Fitting a nanobody to a universal stress protein

The chemical problem here is a surface where oily and acidic side chains sit side by side, spread over helices and loops. A binder has to cover the oily ones without burying a carboxylate that has no partner. The target is a universal stress protein from Alphaproteobacteria, possibly one domain of it, and the binder is a nanobody. Every structure and binding outcome here is a prediction, not a measurement.

Target sequence: MYHNILVPVSFDPERDVTGPLKAARLLSAPGAKVTLLHVIEQVPAYAISYIPADFMEDTRRALQAELDGLAKTLPNAEGQLVEGHSGRTILDWAEQNGPDLIILASHRPSMQDLIWGSTSGHVVRHAACAVHVLR

Starting nanobody: QVQLQESGGGLVQAGGSLRLSCAASAASLSNYIMGWYRQAPGKERAAAAAAGPSGSTAAADSVKGRFTISRDNAKNTVYLQMNSLKPEDTAVYYCAAIDMFSLSNIYWGQGTQVTVSS

Folding the sequences together gives this model.
Amino acid sequence: MYHNILVPVSFDPERDVTGPLKAARLLSAPGAKVTLLHVIEQVPAYAISYIPADFMEDTRRALQAELDGLAKTLPNAEGQLVEGHSGRTILDWAEQNGPDLIILASHRPSMQDLIWGSTSGHVVRHAACAVHVLR
Amino acid sequence: QVQLQESGGGLVQAGGSLRLSCAASAASLSNYIMGWYRQAPGKERAAAAAAGPSGSTAAADSVKGRFTISRDNAKNTVYLQMNSLKPEDTAVYYCAAIDMFSLSNIYWGQGTQVTVSS
């Protein structure tokens, strides 16, 4: 049973958020803290200068609302947004906050799965805590 | 994945107007920032106008006051009204959707040619 669980969450169309949340519930000790972390990826440089003035505020609000909705399904969970490169940012958060478990969802293995495939492998290789990978 | 299909391009005289349409399928536009980009011959693709999901808009200085982006989420369609066209507006115009939940995901249409004769 784990006491400080990190659950990185992706919102792309192929995502399965129910599996990781169920795993967090089942692996939690009583009173465990669960953090749902979404890493906001960088917009390509050629798009940046013409983004509408309210875009980032609207995006953060929508993502936070999604995370808050997911967090309500767990007894002691909160959602956090962080900007950065997904694998590096997850590991940096873990180093700073000391989770004893990271739960990752891995979608179907693909040679072209650059976002979550490479993130899962990077986190598994470099995490200092237990990692649970859902297949 | 969202799929985008542009229409409305063509040949127009300087000072004229065109209205581009971008019909989306396979996903609702409500979770996307929608944009019109253009690529003139020999130049890099550049943003012309964009509309956020909540209705805010931005436009490049070169087209402000002449181009108006609008979106109709019920019809899953984005429009670019282009007025007072100039020969330098000649370009391939692309519709783009930026997933607000994954900002590195940009989906492009096939492009539509706009040619402005002097």
């Amino acid at each position: 049973m784990y006491h400080n669980i990190l659950v990185p969450v992706s919102f792309d169309p192929e995502r399965d958020v129910t599996g990781p949340l169920k795993a967090a519930r089942l692996l939690s000790a009583p009173g465990a803290k669960v953090t749902l972390l979404h890493v906001i990826e960088q917009v390509p440089a050629y798009a940046i200068s013409y983004i509408p003035a309210d875009f980032m505020e609207d995006t953060r609000r929508a993502l936070q609302a999604e995370l808050d909705g997911l967090a309500k399904t767990l007894p002691n969970a909160e959602g956090q947004l962080v900007e950065g490169h997904s694998g590096r940012t997850i590991l940096d958060w873990a180093e700073q906050n000391g989770p004893d478990l990271i739960i990752l969802a891995s979608h179907r293995p693909s040679m072209q799965d650059l976002i979550w495939g490479s993130t899962s492998g990077h986190v598994v290789r470099h995490a200092a805590c237990a990692v649970h990978v859902l297949r | 994945q969202v799929q985008l299909q542009e229409s409305g391009g063509g040949l127009v005289q300087a000072g004229g107007s065109l209205r581009l349409s971008c019909a989306a399928s396979a996903a609702s536009l409500s979770n996307y920032i929608m944009g019109w980009y253009r690529q003139a011959p020999g130049k890099e693709r550049a943003a012309a106008a964009a509309a956020g999901p909540s209705g805010s808009t931005a436009a490049a200085d070169s087209v402000k006051g002449r181009f108006t982006i609008s979106r109709d989420n019920a019809k899953n369609t984005v429009y670019l009204q282009m007025n007072s066209l100039k020969p330098e507006d000649t370009a391939v115009y692309y519709c783009a959707a930026i997933d607000m939940f994954s900002l590195s995901n940009i989906y492009w249409g096939q492009g539509t040619q706009v040619t402005v004769s002097s």

Numbering runs sequentially along each chain, with no antibody scheme. At the start, the binder's CDR3 lies against the target helix carrying F55, T59 and L63, CDR1 and CDR2 sit around target P52 and F55, and the framework meets target Y46 and Y50. All swaps are in the binder, and each mutant is built on and compared with the best design so far, which I call the reference.

Predicted affinity improves with G52S and S56K. Binder position 52 goes from grazing target P52 to resting on F55, while the new lysine leaves target D54 for F55 and a salt bridge with D58. A positive charge suits this acidic helix, but the pose also shifts, so neither swap can take sole credit. This becomes the reference.

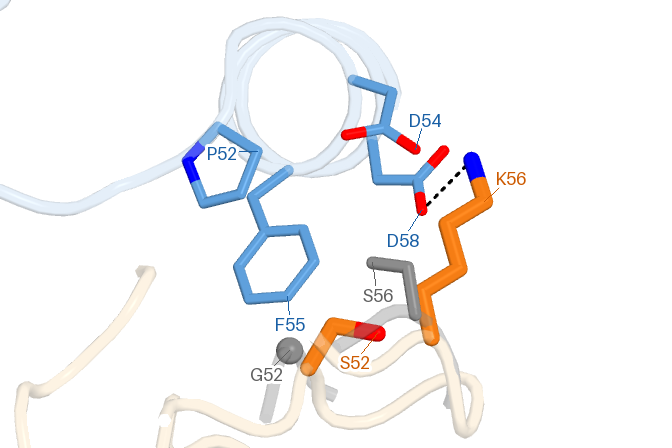
S56K and G52S near target P52, D54, F55 and D58, with old side chains gray, new ones orange and target residues blue. These views use one predicted model apiece and draw its polar contacts as dashes; some don't hold up in repeat predictions, and the text doesn't count them.

Try S52T, M100G and F101L, and modelled binding drops sharply. No reliable pose emerges. In the reference, binder S52 meets target F55, M100 covers T59, and F101 sits against F11, A62, L63 and E66. Shrinking two neighbouring CDR3 side chains plausibly removes too much nonpolar surface.

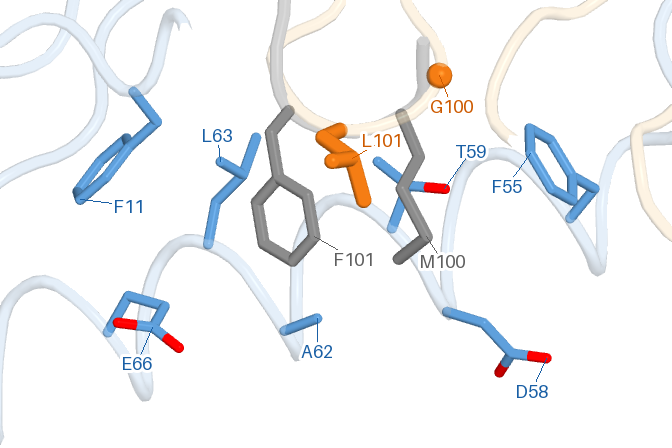
F101L and M100G with target F11, F55, D58, T59, A62, L63 and E66.

The mutant with I33L, T57S and I106L shows a predicted affinity gain. In CDR1, leucine keeps isoleucine's contact with target F55 and adds P52, perhaps because it branches farther from the backbone. Binder position 57 stays marginal, and 106 trades target I48 for a light touch on A47. Binder S54 also moves its hydrogen bond from target D58 to D54. All three swaps carry forward.

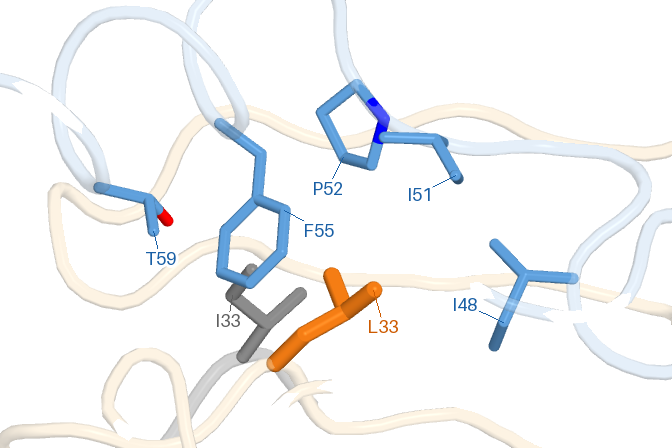
I33L with target I48, I51, P52, F55 and T59.

Set against the reference, L33M with S54Y and M100D is predicted to be a much weaker binder. The model cannot place it with confidence. Binder M100 had lain along target F55, D58, T59 and A62, so an aspartate there would put like charges together. The tyrosine also replaces the serine that hydrogen bonds to target D54, and L33's fit is altered too.

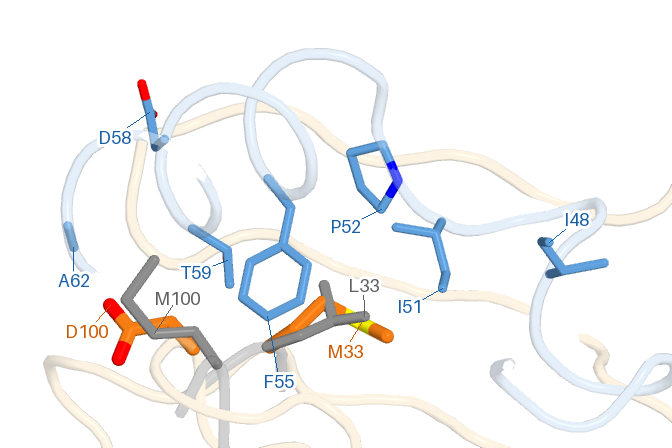
M100D and L33M with target I48, I51, P52, F55, D58, T59 and A62.

The binder bearing S54P, F101L and L103F badly underperforms the reference in the prediction. Its pose is unresolved. Proline has no hydroxyl for target D54, position 101 loses its ring, and phenylalanine may crowd the spot where binder L103 fits among target V43, F55, M56 and T59.

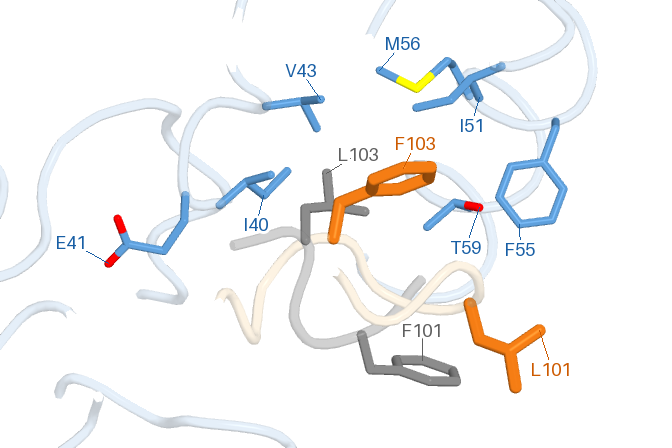
L103F and F101L with target I40, E41, V43, I51, F55, M56 and T59.

Following A51V, D99L and S104N, predicted binding is reduced. Binder position 51 still only brushes target P52, but L99 now leans on target P13 and N104 hydrogen bonds to E41. Against those gains, binder F101 loses target E66. The contacts do not clearly explain the decline.

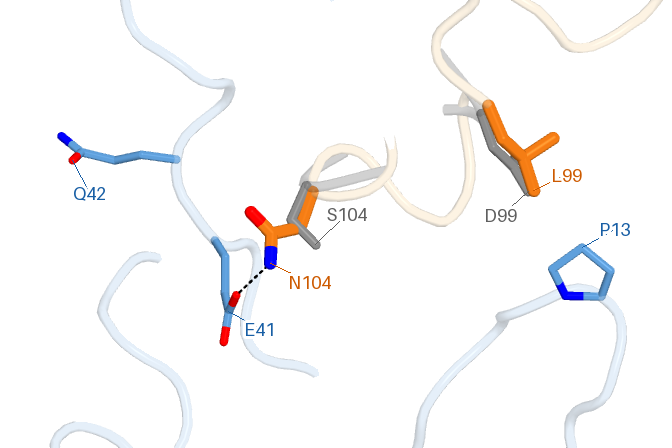
S104N and D99L with target P13, E41 and Q42.

With K56H, A58F and I98Y, predicted affinity is severely compromised. There is no trustworthy pose to inspect. Binder K56 had rested on target D54, A58 against Y50 and P52, and I98 just within reach of V43. A ring may not fit where the alanine's methyl sat, and histidine gives up most of the positive charge.

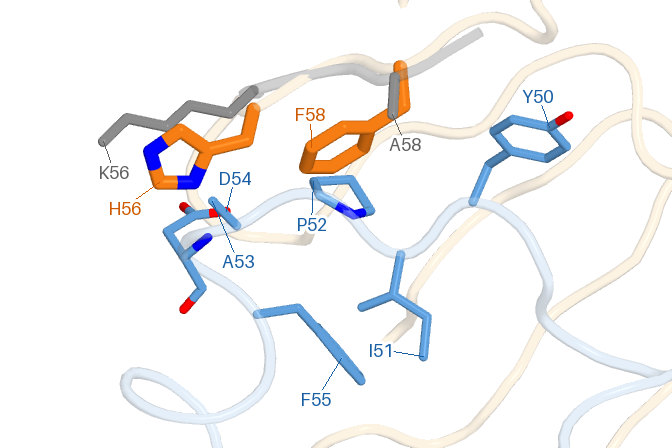
A58F and K56H, laid onto the earlier design's pose, with target Y50, I51, P52, A53, D54 and F55.

Try A51M, S52K and N105K, and binding falls steeply, per the model. Binder K52 forms salt bridges with target D54 and D58, and K105 turns a hydrogen bond with D12 into a salt bridge. However, M51 finds no steady partner, position 52 leaves target P52, binder S54 and K56 both lose D54, and binder A58 loses Y50. The lysine at 52 may be displacing its neighbours, so new salt bridges need not mean a better interface.

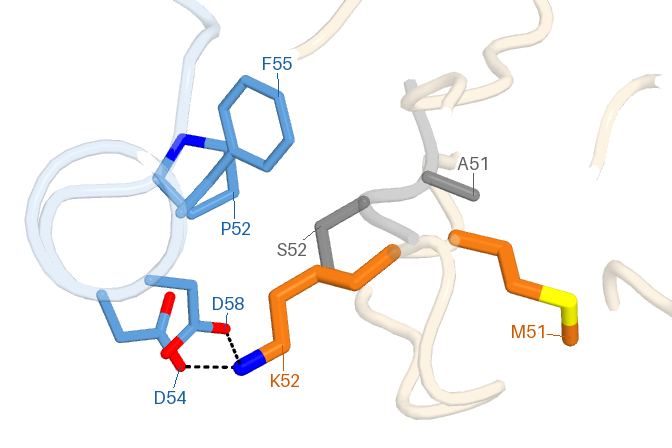
S52K and A51M with target P52, D54, F55 and D58.

The combination L33F, F101N and L103W gives a large predicted affinity loss. No dependable pose results. Two leucines that met target F55 become bulky rings, while a small polar amide replaces the ring beside target F11 and L63. Crowding and lost hydrophobic contact are both plausible causes.

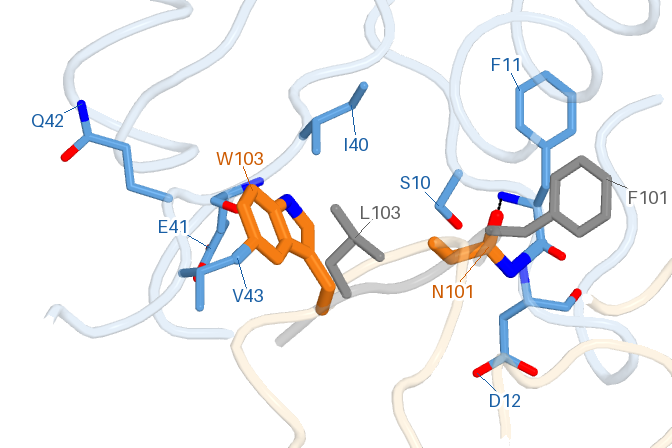
L103W and F101N with target S10, F11, D12, I40, E41, Q42 and V43.

Relative to the reference, the A50Y, K56Y and F101V mutant is a far weaker binder by prediction. Its placement is uncertain. Tyrosines replace a methyl against target P52 and a lysine against D54, and valine is probably too short to span target F11 and L63 as the phenylalanine does.

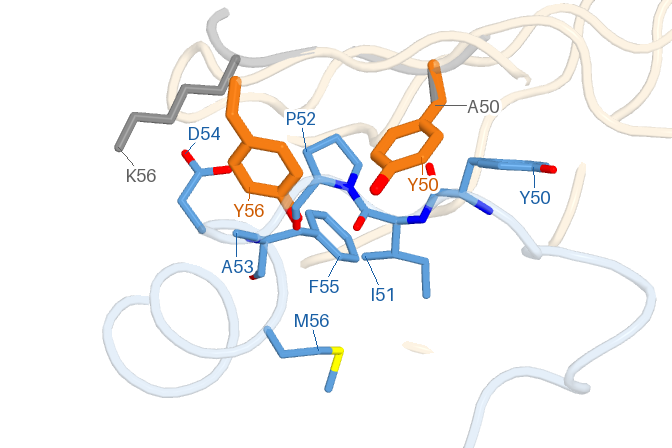
K56Y and A50Y, laid onto the earlier design's pose, with target Y50, I51, P52, A53, D54, F55 and M56.

The binder carrying A50K, I98A and L106I is expected to underperform the reference. Binder K50 keeps target P52 and adds hydrogen bonds to the backbone of target A47 and S49. Binder I106 settles on target Y46, while position 98 loses its faint contact with V43. Elsewhere, binder A47 loses target Y50 and L103 loses T59, so the longer side chain at 50 may be disturbing the nearby fit.

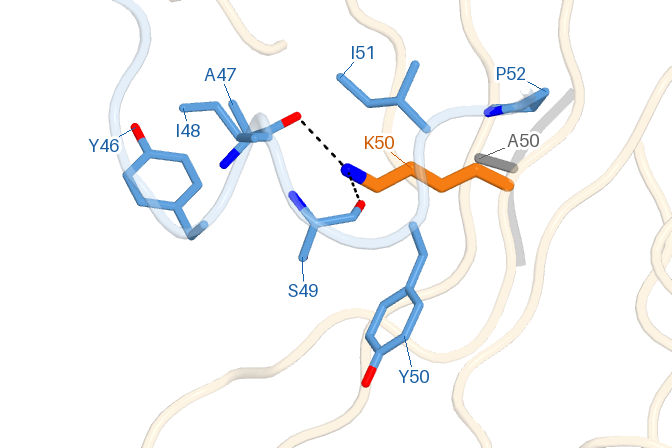
A50K with target Y46, A47, I48, S49, Y50, I51 and P52.

After P53D, I98L and L103I, computed binding is greatly reduced. Binder P53 had sat on target F55, whereas the aspartate holds no lasting contact, and neighbouring S52 loses target P52 and F55. Binder I103 keeps target V43 but moves from F55, M56 and T59 toward I40 and E41. Position 98 stays peripheral. The shared theme is a retreat from target F55.

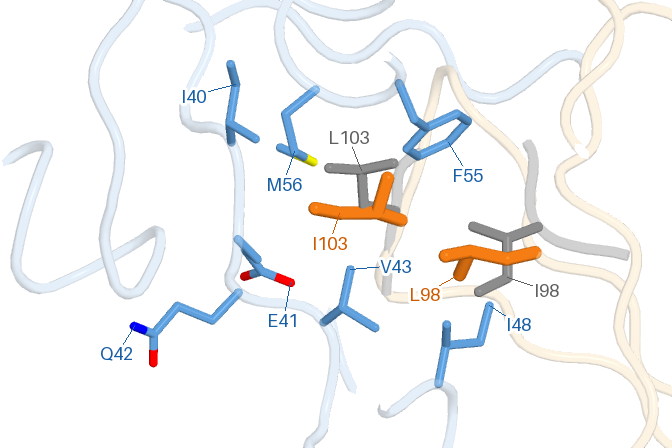
L103I and I98L with target I40, E41, Q42, V43, I48, F55 and M56.

For L33I, A58S and F101L, predicted affinity is heavily compromised. No convincing pose is found. Isoleucine at 33 supported a pose in earlier designs, which points suspicion at the other two swaps. Serine puts a hydroxyl against target Y50 and P52, and every mutant so far with F101L has lost its pose, though always alongside other swaps.

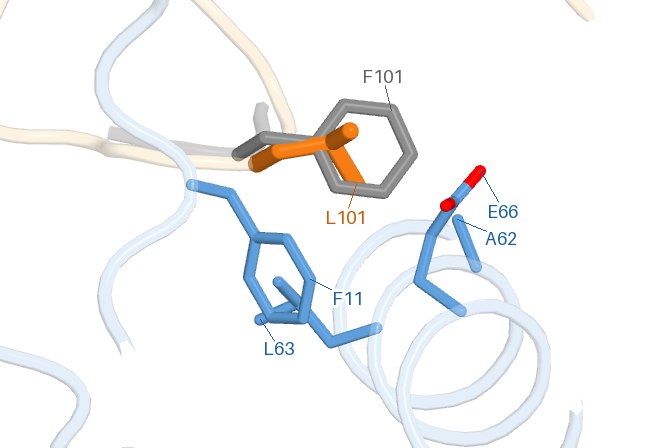
F101L with target F11, A62, L63 and E66.

Try S54F, S57R and L103D, and modelled binding declines. The pose shifts, with binder F54 exchanging the hydrogen bond to target D54 for contact with D58, T59 and A62, and binder K56 regaining its salt bridge to D58. Binder R57 only skims target F55. Binder D103 abandons the leucine's hydrophobic patch and just reaches target E41, a likely cost that the new contacts may partly offset.

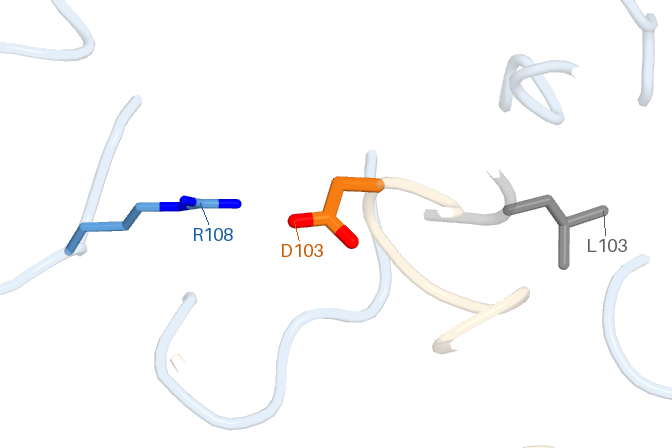
L103D, with the old binder laid onto the new pose and target R108 drawn.

The S57M and L103I mutant comes out at about predicted parity. Binder position 57 still hardly meets target P52. This time I103 keeps target V43, F55 and M56, giving up T59 and adding I40 and E41, while binder S52 loses F55. Isoleucine can therefore be tolerated at 103, which suggests that P53D or I98L drove the earlier loss. The reference stays.

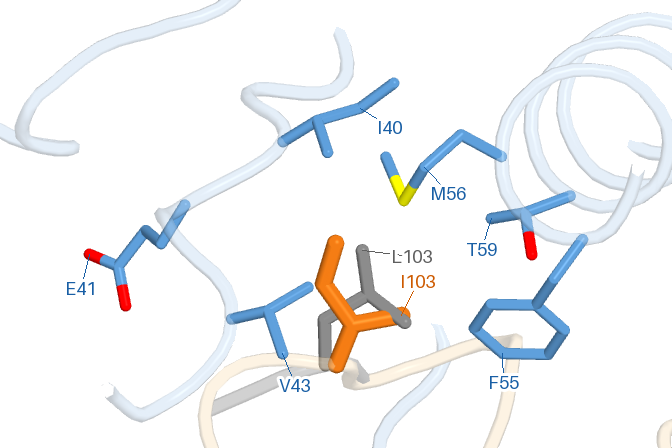
L103I with target I40, E41, V43, F55, M56 and T59.

Next to the reference, L33Y with A50V is predicted to bind much more weakly. Binder Y33 trades target P52 for I51 and hydrogen bonds to T59 and the backbone of F55, while V50 moves from target P52 to Y50 and F55. The pose shifts, binder S52 loses target P52, P53 loses F55, and S54 and K56 engage D58. The added bulk seems to pry the binder off target P52 despite the new polar bonds.

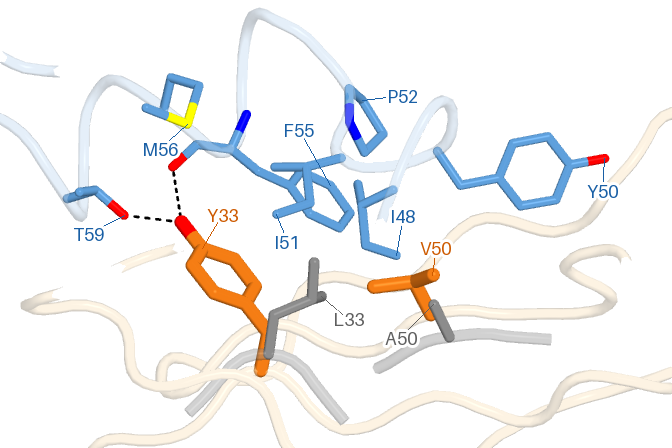
L33Y and A50V with target I48, Y50, I51, P52, F55, M56 and T59.

The binder with A59L, M100R and N105K outperforms the reference in the model. Binder R100 loses target A62 but still lies along F55, D58 and T59, now hydrogen bonding to T59. Binder K105 replaces a hydrogen bond to target D12 with salt bridges to D12 and D113, and position 59 remains at the fringe of target Y50. Long cationic side chains plausibly suit these acidic surroundings, although N105K did not rescue the earlier mutant containing S52K. This is the new reference.

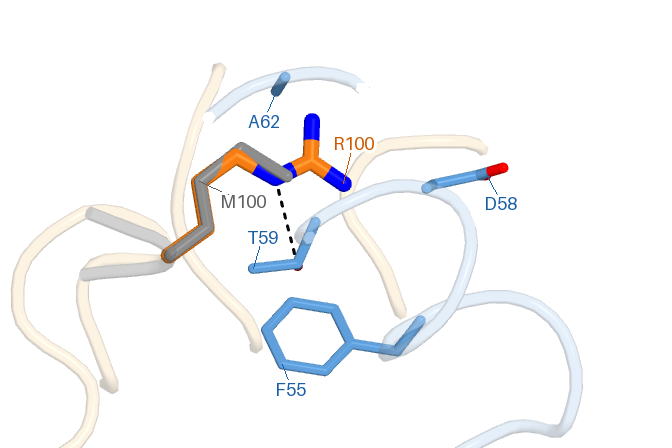
M100R with target F55, D58, T59 and A62.

Following L59A and F101Y, predicted binding is essentially unaltered. Binder position 59 only grazes target Y50 either way, hinting that A59L contributed little before. The tyrosine keeps target F11, A62 and L63 but loses E66, and binder L33 picks up target I51. An aromatic ring appears to serve with or without the hydroxyl. Neither swap is kept.

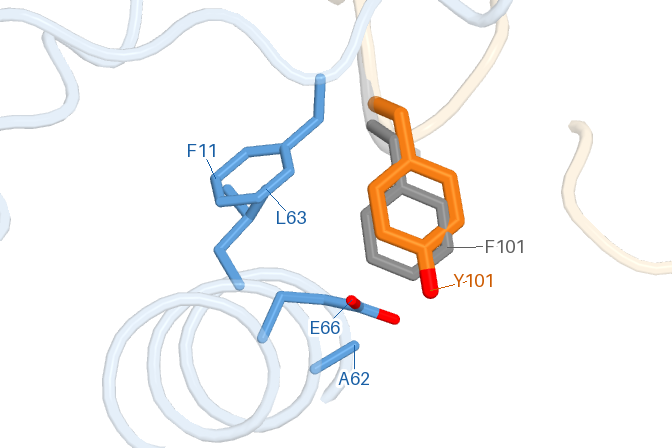
F101Y with target F11, A62, L63 and E66.

The best design overall carries I33L, G52S, S56K, T57S, A59L, M100R, N105K and I106L. It is predicted to bind far better than the start, with moderate confidence in the modelled interface.

Final nanobody: QVQLQESGGGLVQAGGSLRLSCAASAASLSNYLMGWYRQAPGKERAAAAAASPSGKSALADSVKGRFTISRDNAKNTVYLQMNSLKPEDTAVYYCAAIDRFSLSKLYWGQGTQVTVSS

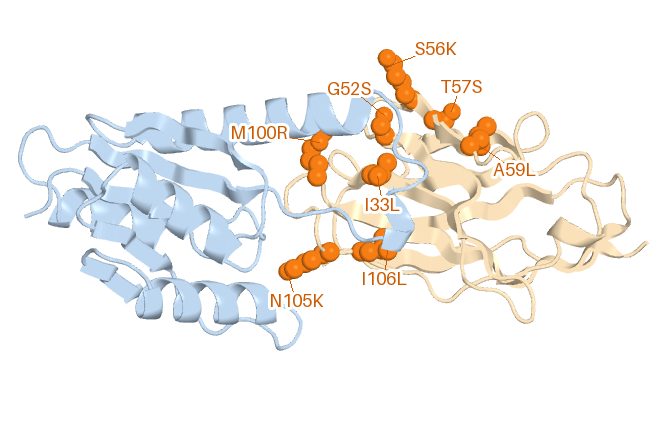
The whole final complex, target pale blue and binder pale orange, with side chains that differ from the start as orange spheres.

So what does this target want? The predictions favor surrounding target F55 and P52 with modestly sized binder side chains: leucine at 33, alanine at 50, serine at 52 and proline at 53, with S54 and K56 meeting target D54. Small binder residues A47, A58 and A60 lie against target Y50, while binder Y37, L106 and W108 cover Y46. In CDR3, the predictions favor an aromatic ring at 101 for target F11, A62 and L63, leucine or isoleucine at 103 for V43 and M56, a long methionine or arginine at 100 along the helix, and probably lysine at 105 for D12 and D113. Binder positions 57 and 59 look permissive.

The things to avoid are aspartate at binder positions 53, 100 or 103, losing the ring at 101, and extra bulk at 33, 50, 52, 58 or 103. Since the swaps came in groups, these are patterns rather than isolated effects. Across them, the predictions favor adding charge and hydrogen bonds only where the existing hydrophobic fit survives.